Designing an antibody against a DUF5818 domain-containing protein

The chemical problem at this site is that acidic side chains on loops and strands lie beside a short helix carrying histidine and tryptophan. A binder has to cover the greasy surfaces without stranding polar groups away from water. The target is a DUF5818 domain-containing protein from Polymorphobacter, possibly just one domain of it, and the binder is an antibody Fv. All structures and binding outcomes here are predicted, not measured.

Target sequence: MPCSTHHSLKGRLVATRHGFALDTDSGGRWRLDITDPHAATWLVSKQVVVTGPRAGVDLLEVDMITLPD

Starting design: VH: QVQLVQSGAEVKKPGASVKVSCKASGYTLTYSAVHWVRQAPGQGLEWMGRINPQAGETKYAPRLQDRVTMTRDTSTSTVYMELSSLRSEDTAVYYCASYYRRLLYWGQGTTVTVSS VL: DVVMTQSPLSLPVTLGQPASISCKSSQSVVWSNGKTYLNWFQQRPGQSPRRLIYQVSNRAPGVPDRFSGSGSGTDFTLKISRVEAEDVGVYYCLQITLDPVLFGQGTRLEIK

Backbone model:
């Protein structure tokens, strides 16, 4: 039952002048396309798990953000 | 399948309170806020407020902030809206709505009737 | 406070003809990331609102391609290229960029 379009990435959520991003534990940065920006703001600087389809080299369309554990 | 399921219809007297529940089914509530929206008979949609289901942070419409309280239970993926000091003008259908996978899903609505 | 204004409020249309609904915001609804969180919904009597368009111009899954959205800044438009009987209902614009989240007043589409 593969869903090859879904990624699950763990990292720290950051807000930039160009939108939201995820600084992954591996040191990379993914740009995040977020549908509800007000909801995402309170998660900035927290460790999160972000899931959604990849839409570009470093771009993830966000379906869910959850707190790890 | 993804859906938001609300509690059933309520009939209340003026001055009472009502508490409506909204449970996510087919997914777990996440960072996305759950919005509450109401619609009085023959009227448009009125945003009441939102709650972040993980943090419990709330924002209420200024017209309602003295009477509305939103809470959540993360263990059951359920949020609640409570409206106190009910008046006849609070008679409406109450909807919850939340984003999942870039789309805004709506609950089925809960009819609240306030009458003597 | 932000005001969302729809026009027209009542829109009688002949089957098969185009329809156009305007939504204007009193303030820009562009978020600091450059994106615009402007949505369109359809509601039939006694039903929950149905998703049509998100982020100005993207059709939700299952929405026919006769529905399209456009606009920027403060001015937005929903178009139906050929109105069908099933399109009867009230159409709302919604912005989630600003607090509070606000709907337009609605546009009632009817078949003449």
């Amino acid at each position: 039952m593969p869903c090859s379009t879904h990624h699950s990435l763990k990292g720290r959520l950051v807000a930039t002048r160009h939108g939201f991003a995820l600084d992954t534990d591996s040191g990379g940065r993914w740009r995040l396309d977020i549908t509800d920006p007000h909801a995402a703001t309170w998660l900035v600087s927290k460790q999160v798990v972000v899931t959604g389809p990849r839409a570009g080299v470093d771009l993830l369309e966000v379906d869910m953000i959850t707190l790890p554990d | 399948q993804v859906q938001l399921v609300q509690s059933g219809a309520e009939v209340k007297k003026p001055g009472a309170s009502v508490k409506v529940s909204c449970k996510a089914s087919g997914y777990t509530l996440t960072y996305s806020a759950v919005h509450w929206v109401r619609q009085a008979p023959g009227q448009g949609l009125e945003w009441m407020g939102r709650i972040n289901p993980q943090a419990g942070e709330t924002k209420y419409a200024p017209r309602l902030q003295d009477r509305v309280t939103m809470t959540r239970d993360t263990s059951t993926s359920t949020v609640y809206m409570e409206l106190s000091s009910l008046r006849s003008e609070d008679t409406a259908v109450y909807y919850c709505a939340s984003y999942y996978r870039r789309l805004l899903y709506w609950g089925q609505g809960t009819t609240v009737t306030v009458s003597s | 406070d932000v005001v969302m204004t729809q026009s027209p409020l009542s829109l009688p249309v002949t089957l098969g003809q185009p329809a156009s609904i305007s939504c204007k915001s009193s303030q820009s609804v562009v978020w600091s990331n450059g994106k615009t969180y402007l949505n369109w919904f359809q509601q039939r009597p006694g039903q929950s609102p149905r998703r049509l368009i998100y982020q100005v111009s993207n059709r939700a899954p299952g929405v026919p391609d006769r529905f399209s959205g456009s606009g920027s800044g403060t001015d937005f438009t929903l178009k139906i290229s050929r109105v069908e009987a099933e399109d009867v209902g009230v159409y709302y614009c919604l912005q989630i960029t600003l607090d509070p989240v606000l709907f337009g007043q609605g546009t009632r589409l009817e078949i003449k």

Numbering runs sequentially along each chain. Binder residues are marked HC for heavy chain or LC for light chain, and unmarked residues belong to the target. Each step is compared with the working design, the best so far, which is initially the starting Fv.

We begin with HC Y to V at position 31 and LC N to D at position 33, which leave predicted binding about the same. In CDR-H1, the tyrosine lies against I34, A39, L43, V62, M64 and I65, while the smaller valine retains only A39, L43 and I65. LC position 33 just grazes the loop around H18 either way. Filling that hydrophobic patch seems less important than it looks, and the working design stays.

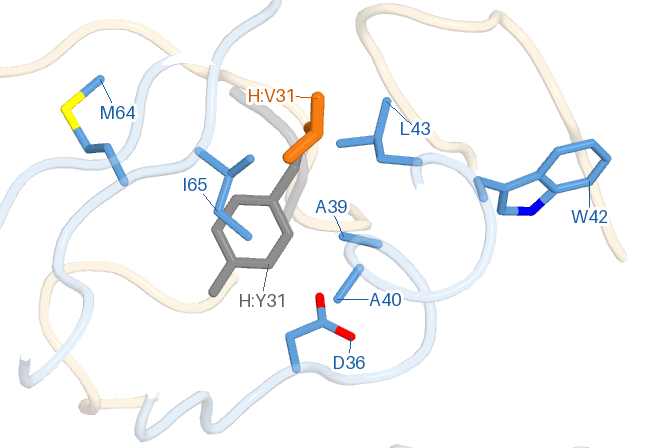
HC Y to V at position 31 near target A39, L43 and I65, with the old side chain gray, the new one orange and target residues blue. In every panel, a dashed line is a polar contact in that particular model; a bond that most other predictions lack is treated as absent in the text.

HC R to H at position 101, with LC I to T at position 96, is expected to hurt. The CDR-H3 arginine forms a salt bridge with D63 and a hydrogen bond to H6, and the CDR-L3 isoleucine bonds to H38 through its backbone. Histidine is shorter and mostly neutral, but the variant cannot be placed reliably and either edit could be responsible. Both are dropped.

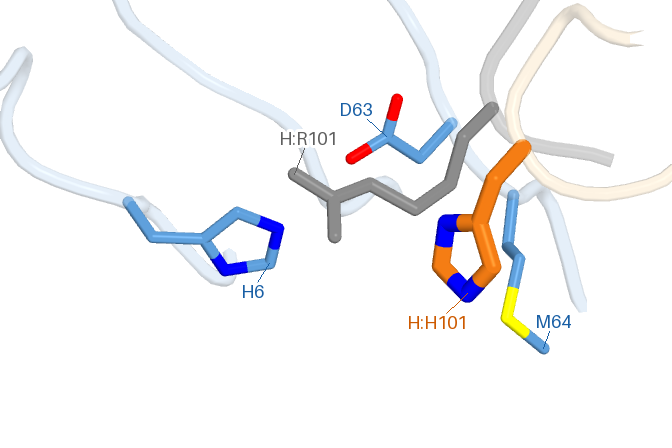
HC R to H at position 101, with target H6, D63 and M64.

The design is also predicted to bind worse with HC Y to D at position 31 and LC T to I at position 97. LC T97 normally makes a backbone hydrogen bond to H38. Putting a carboxylate into the tyrosine's hydrophobic patch could be costly, though an uncertain structure and a paired edit leave that a guess. Neither is kept.

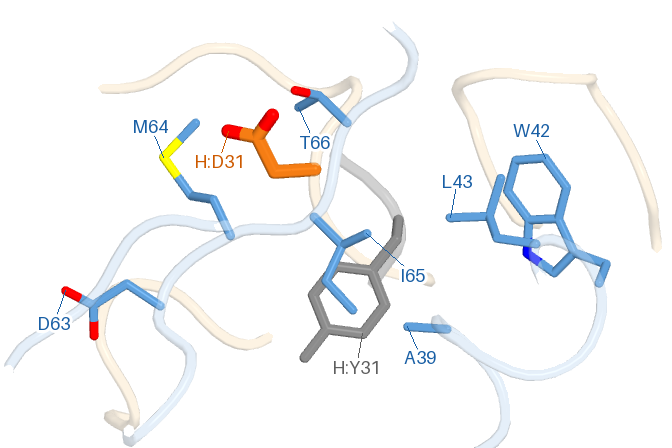
HC Y to D at position 31, with target A39, L43, M64 and I65.

Next come HC R to Y at position 50 and HC A to S at position 55, with no expected change in affinity. In CDR-H2, tyrosine preserves the packing on H38 and adds a hydrogen bond to it, while serine rests on W42 as alanine does. The extra bond brings no evident benefit, so the pair is set aside.

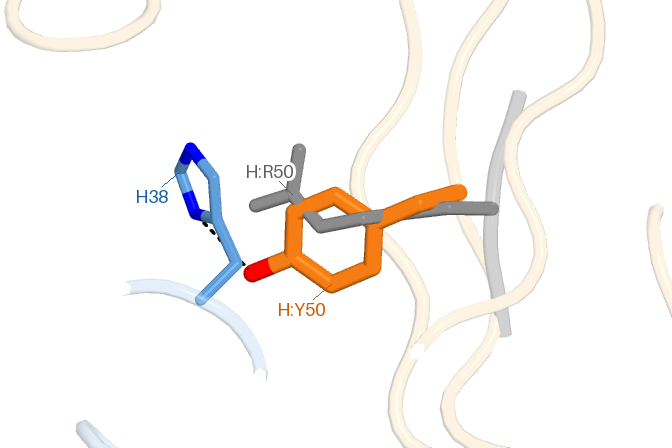
HC R to Y at position 50, with target H38.

HC R to I at position 101 and LC L to F at position 98 are predicted to make little difference. Isoleucine still lies against D63 but gives up the salt bridge and the bond to H6, and phenylalanine loses the leucine's faint contact with H38. A positive charge at HC position 101 therefore appears dispensable here. The working design stands.

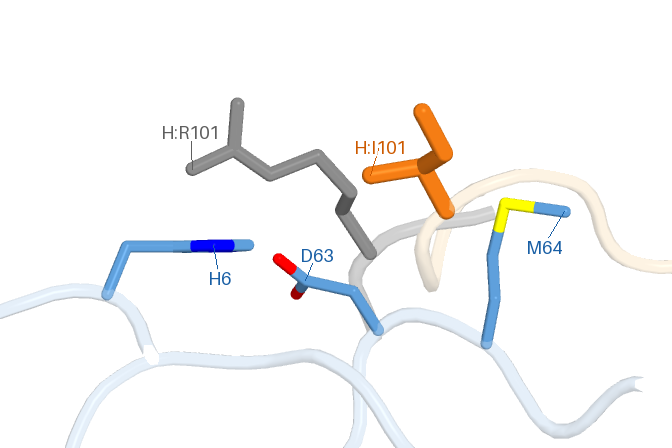
HC R to I at position 101, with target H6, D63 and M64.

Predicted binding again holds level with HC A to T at position 55 and HC Y to E at position 100. Threonine leaves W42 and brushes L67, while HC position 100 remains barely in reach of M64. HC A33 and HC R50 take up packing on W42, and HC R102 gains a salt bridge to E61 but loses its bond to the D33 backbone. These exchanges may cancel, and neither edit is retained.

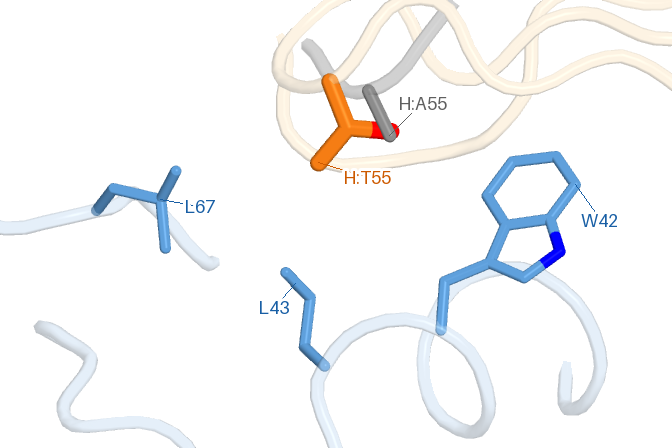
HC A to T at position 55, with target W42, L43 and L67.

HC N to R at position 52, alongside LC I to Q at position 96, is expected neither to help nor to hurt. The original residues contact W42 and H38, respectively. The model offers no dependable placement for their longer replacements, so the tie is unexplained and the working design continues.

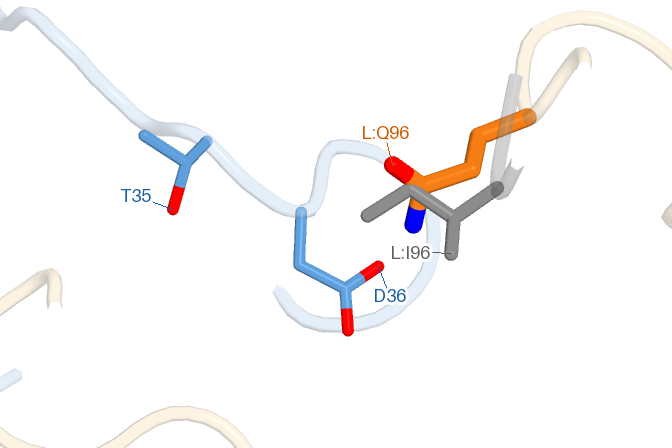
LC I to Q at position 96, with target T35 and D36.

Introducing HC T to W at position 30 and HC Y to W at position 100 has little predicted effect. The threonine sits on M64 and T66, and the tyrosine skims M64. Indole rings offer more surface, but the structure is too uncertain to say whether they use it. They are not adopted.

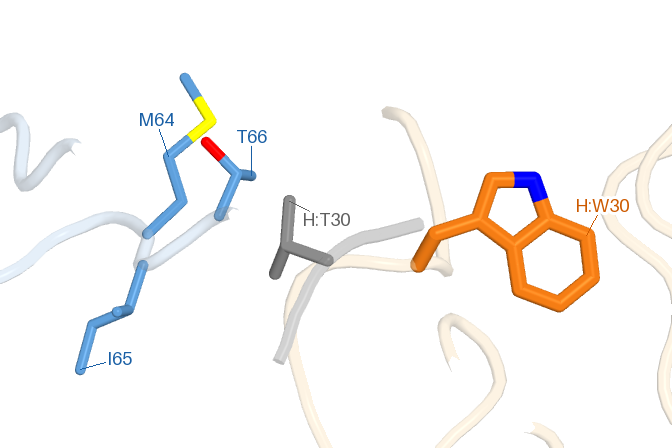
HC T to W at position 30, with target M64, I65 and T66.

With HC Y to F at position 31 and LC L to F at position 98, the design is about as likely to bind, by the model. The first edit removes a hydroxyl from the hydrophobic patch, and the second enlarges a residue at the fringe of H38. The new contacts are unresolved, and nothing is carried forward.

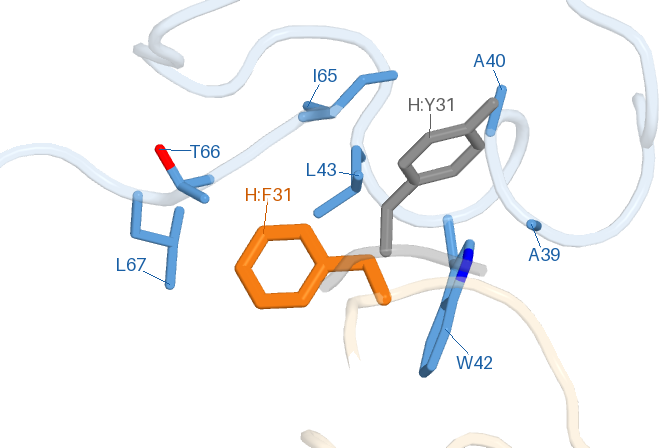
HC Y to F at position 31, with target A39, W42, L43 and I65.

HC Y to P at position 99 and LC T to D at position 97 are expected to reduce affinity. The tyrosine lies on T35 and D36. Proline might distort CDR-H3, or aspartate might unsettle the backbone contact with H38, but no trustworthy structure emerges to distinguish them. Both are discarded.

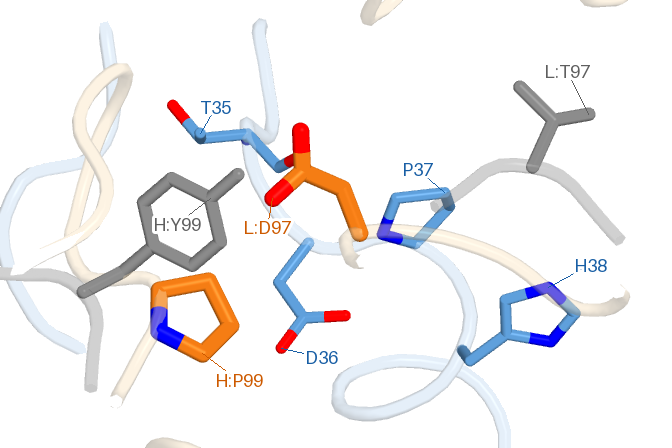
HC Y to P at position 99 and LC T to D at position 97, laid onto the earlier design's pose near target T35, D36, P37 and H38.

On its own, HC R to Q at position 50 leaves expected affinity unchanged. Glutamine keeps the packing on H38 and reaches W42, while HC Q54 and HC A55 lose that ring. Like the earlier tyrosine, it suggests that this position needs no charge. The arginine stays.

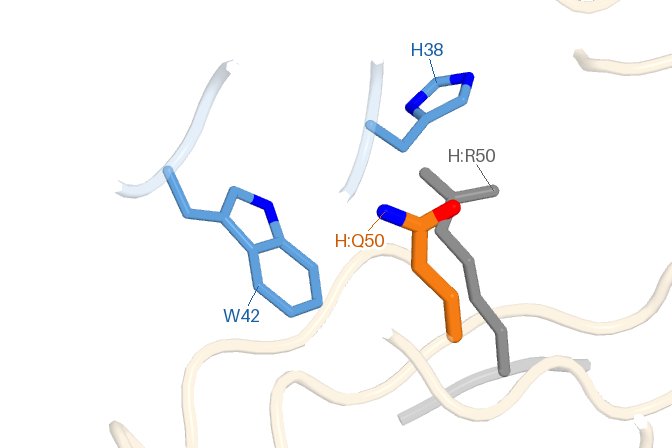
HC R to Q at position 50, with target H38 and W42.

HC Y to R at position 31 is predicted to bind about equally well. Arginine lies along M64 and T66 instead of filling the hydrophobic patch, and HC Q54 trades W42 for packing and a backbone hydrogen bond at L67. The interface seems able to rearrange around this position, and the edit is left behind.

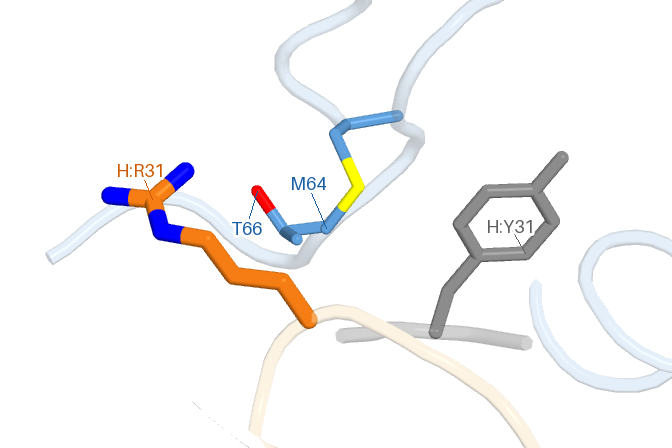
HC Y to R at position 31 near target M64 and T66, with the old binder laid onto the new pose.

HC R to E at position 102 makes the design less likely to bind, by the model. The arginine pairs with D33, bonds to its backbone and rests against E61. Although the variant's placement is uncertain, repulsion between glutamate and those acids is a natural inference. The arginine is retained.

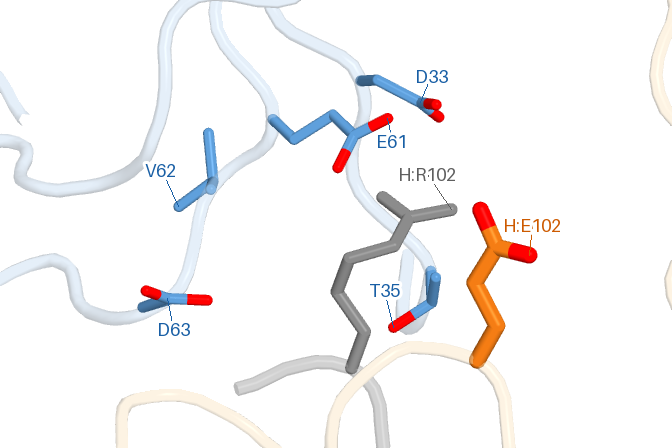
HC R to E at position 102, with target D33, E61 and D63.

HC Y to D at position 99 is expected to enhance affinity. Packing on T35 and D36 gives way to a hydrogen bond with T35, while HC R102 gains a salt bridge to E61 and LC W31 reaches T41. The aspartate does sit near the like charge of D36, so I infer that the new bond and the adjusted fit outweigh the repulsion. This becomes the working design.

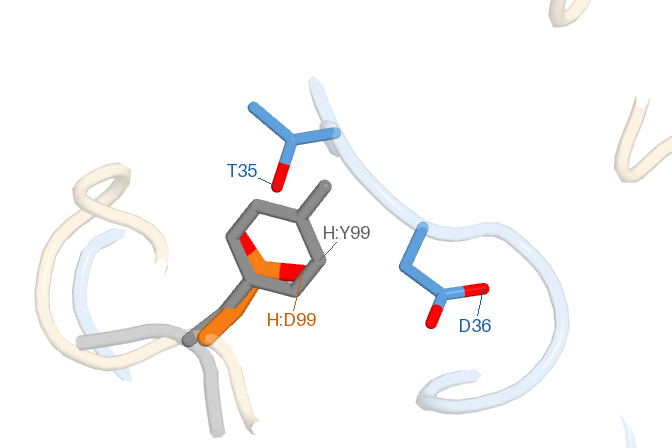
HC Y to D at position 99, with target T35 and D36.

On that background, HC S to L at position 32 with HC R to V at position 102 is predicted to bind far worse. The serine only grazes A39, whereas the arginine now lies along T35, E61 and V62 and pairs with E61. Losing that charge fits the earlier glutamate result, but the bulkier leucine may contribute, and the new structure is unreliable. Neither edit survives.

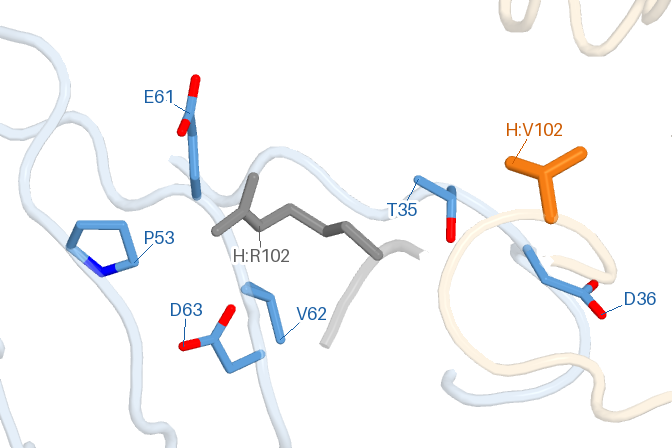
HC R to V at position 102, laid onto the earlier design's pose near target T35, E61 and V62.

HC Y to F at position 31, now alone, produces no appreciable change in predicted binding. Tyrosine in this working design touches W42 and I65, while phenylalanine settles against A39, V62, M64 and I65. Broader hydrophobic contact brings no apparent reward, so tyrosine remains.

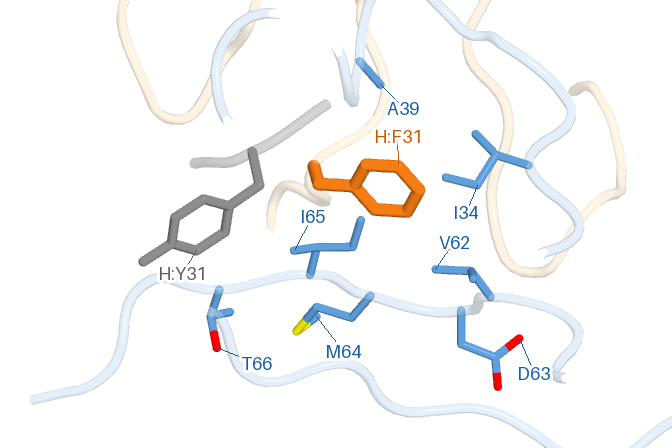
HC Y to F at position 31, with target A39, V62, M64 and I65.

Combining HC A to V at position 33 with LC N to K at position 33 is expected to help. Valine packs against H38 and A39, where alanine only skims D36 and A39. In CDR-L1, the packing and backbone hydrogen bond at G19 give way to a glancing contact with R17. LC D99 also gains a bond to H38 as HC R50 loses one. Better filling beside the helix is plausible, but the credit cannot be divided, and both edits enter the working design.

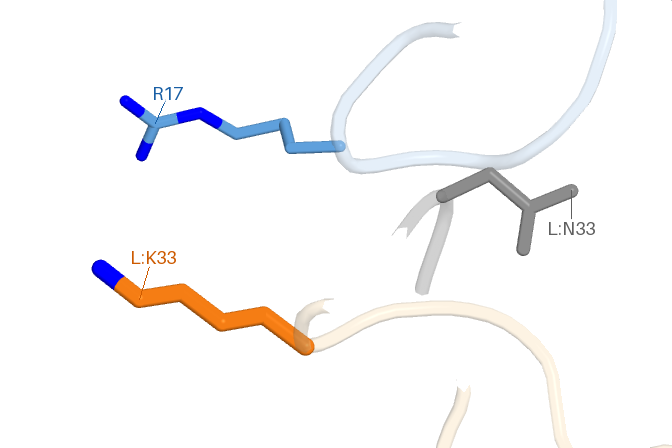
LC N to K at position 33 near target R17, with the old binder laid onto the new pose.

With HC A to N at position 55 and HC L to T at position 104, the design is predicted to bind far better. Asparagine keeps the packing on W42, and HC position 104 has no persistent target contact before or after. Elsewhere, HC Y100 gains packing and a hydrogen bond at D63, and HC R50 replaces LC D99 in bonding to H38. The edited residues' contacts do not explain so large a gain, which may reflect a change in how the loops sit. Both edits are kept.

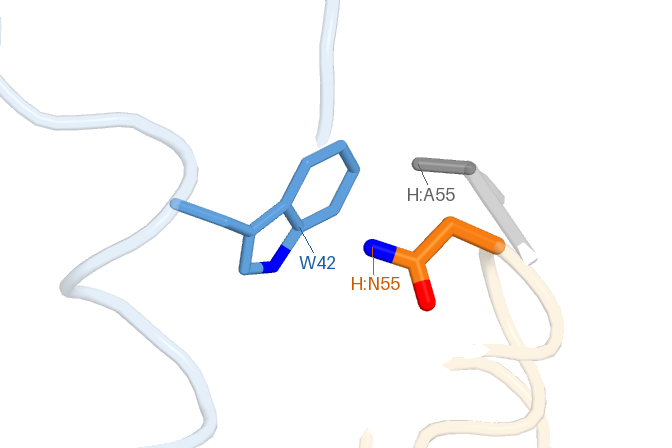
HC A to N at position 55, with target W42.

The result is the best design of the run, predicted to bind far better than the start and with a confidently modelled interface. It carries HC V33, HC N55, HC D99, HC T104 and LC K33.

Final design: VH: QVQLVQSGAEVKKPGASVKVSCKASGYTLTYSVVHWVRQAPGQGLEWMGRINPQNGETKYAPRLQDRVTMTRDTSTSTVYMELSSLRSEDTAVYYCASDYRRLTYWGQGTTVTVSS VL: DVVMTQSPLSLPVTLGQPASISCKSSQSVVWSKGKTYLNWFQQRPGQSPRRLIYQVSNRAPGVPDRFSGSGSGTDFTLKISRVEAEDVGVYYCLQITLDPVLFGQGTRLEIK

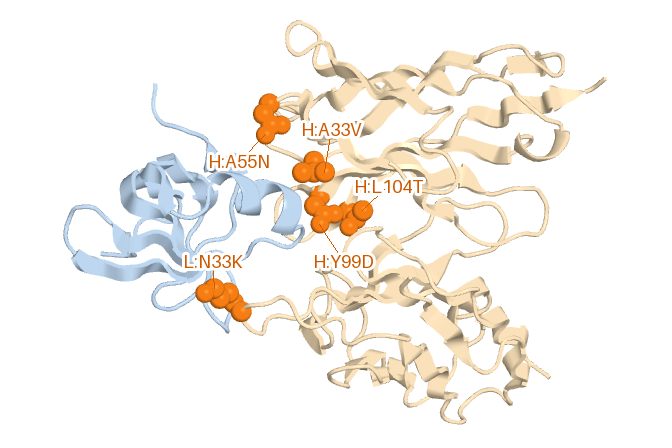
The whole final complex, with the target pale blue, the binder pale orange and side chains that differ from the start as orange spheres.

The predictions favor a polar CDR-H3 matched to the target's acidic stretch. The clearest preferences are arginine at HC position 102, paired with D33 and E61, and aspartate at HC position 99, hydrogen bonded to T35. HC Y100 and HC R101 engage D63, though both tolerate some substitution.

Around the helix, the favored design places a small hydrophobic side chain, HC V33, against H38 and A39, with HC R50 and the LC I96 backbone bonding to H38. Amides at HC positions 54 and 55 cover W42, and LC W31 lies on A15, F20 and T41. Keep HC V33 with LC K33, and HC N55 with HC T104, since their predicted benefits are known only as pairs.

Above all, the predictions argue against an acid at HC position 102. Valine there, aspartate at HC position 31, proline at HC position 99 and replacements of LC T97 also warrant caution, although each appears only alongside another edit. Otherwise HC position 31 is permissive, and extra hydrophobic contact there brings no predicted gain.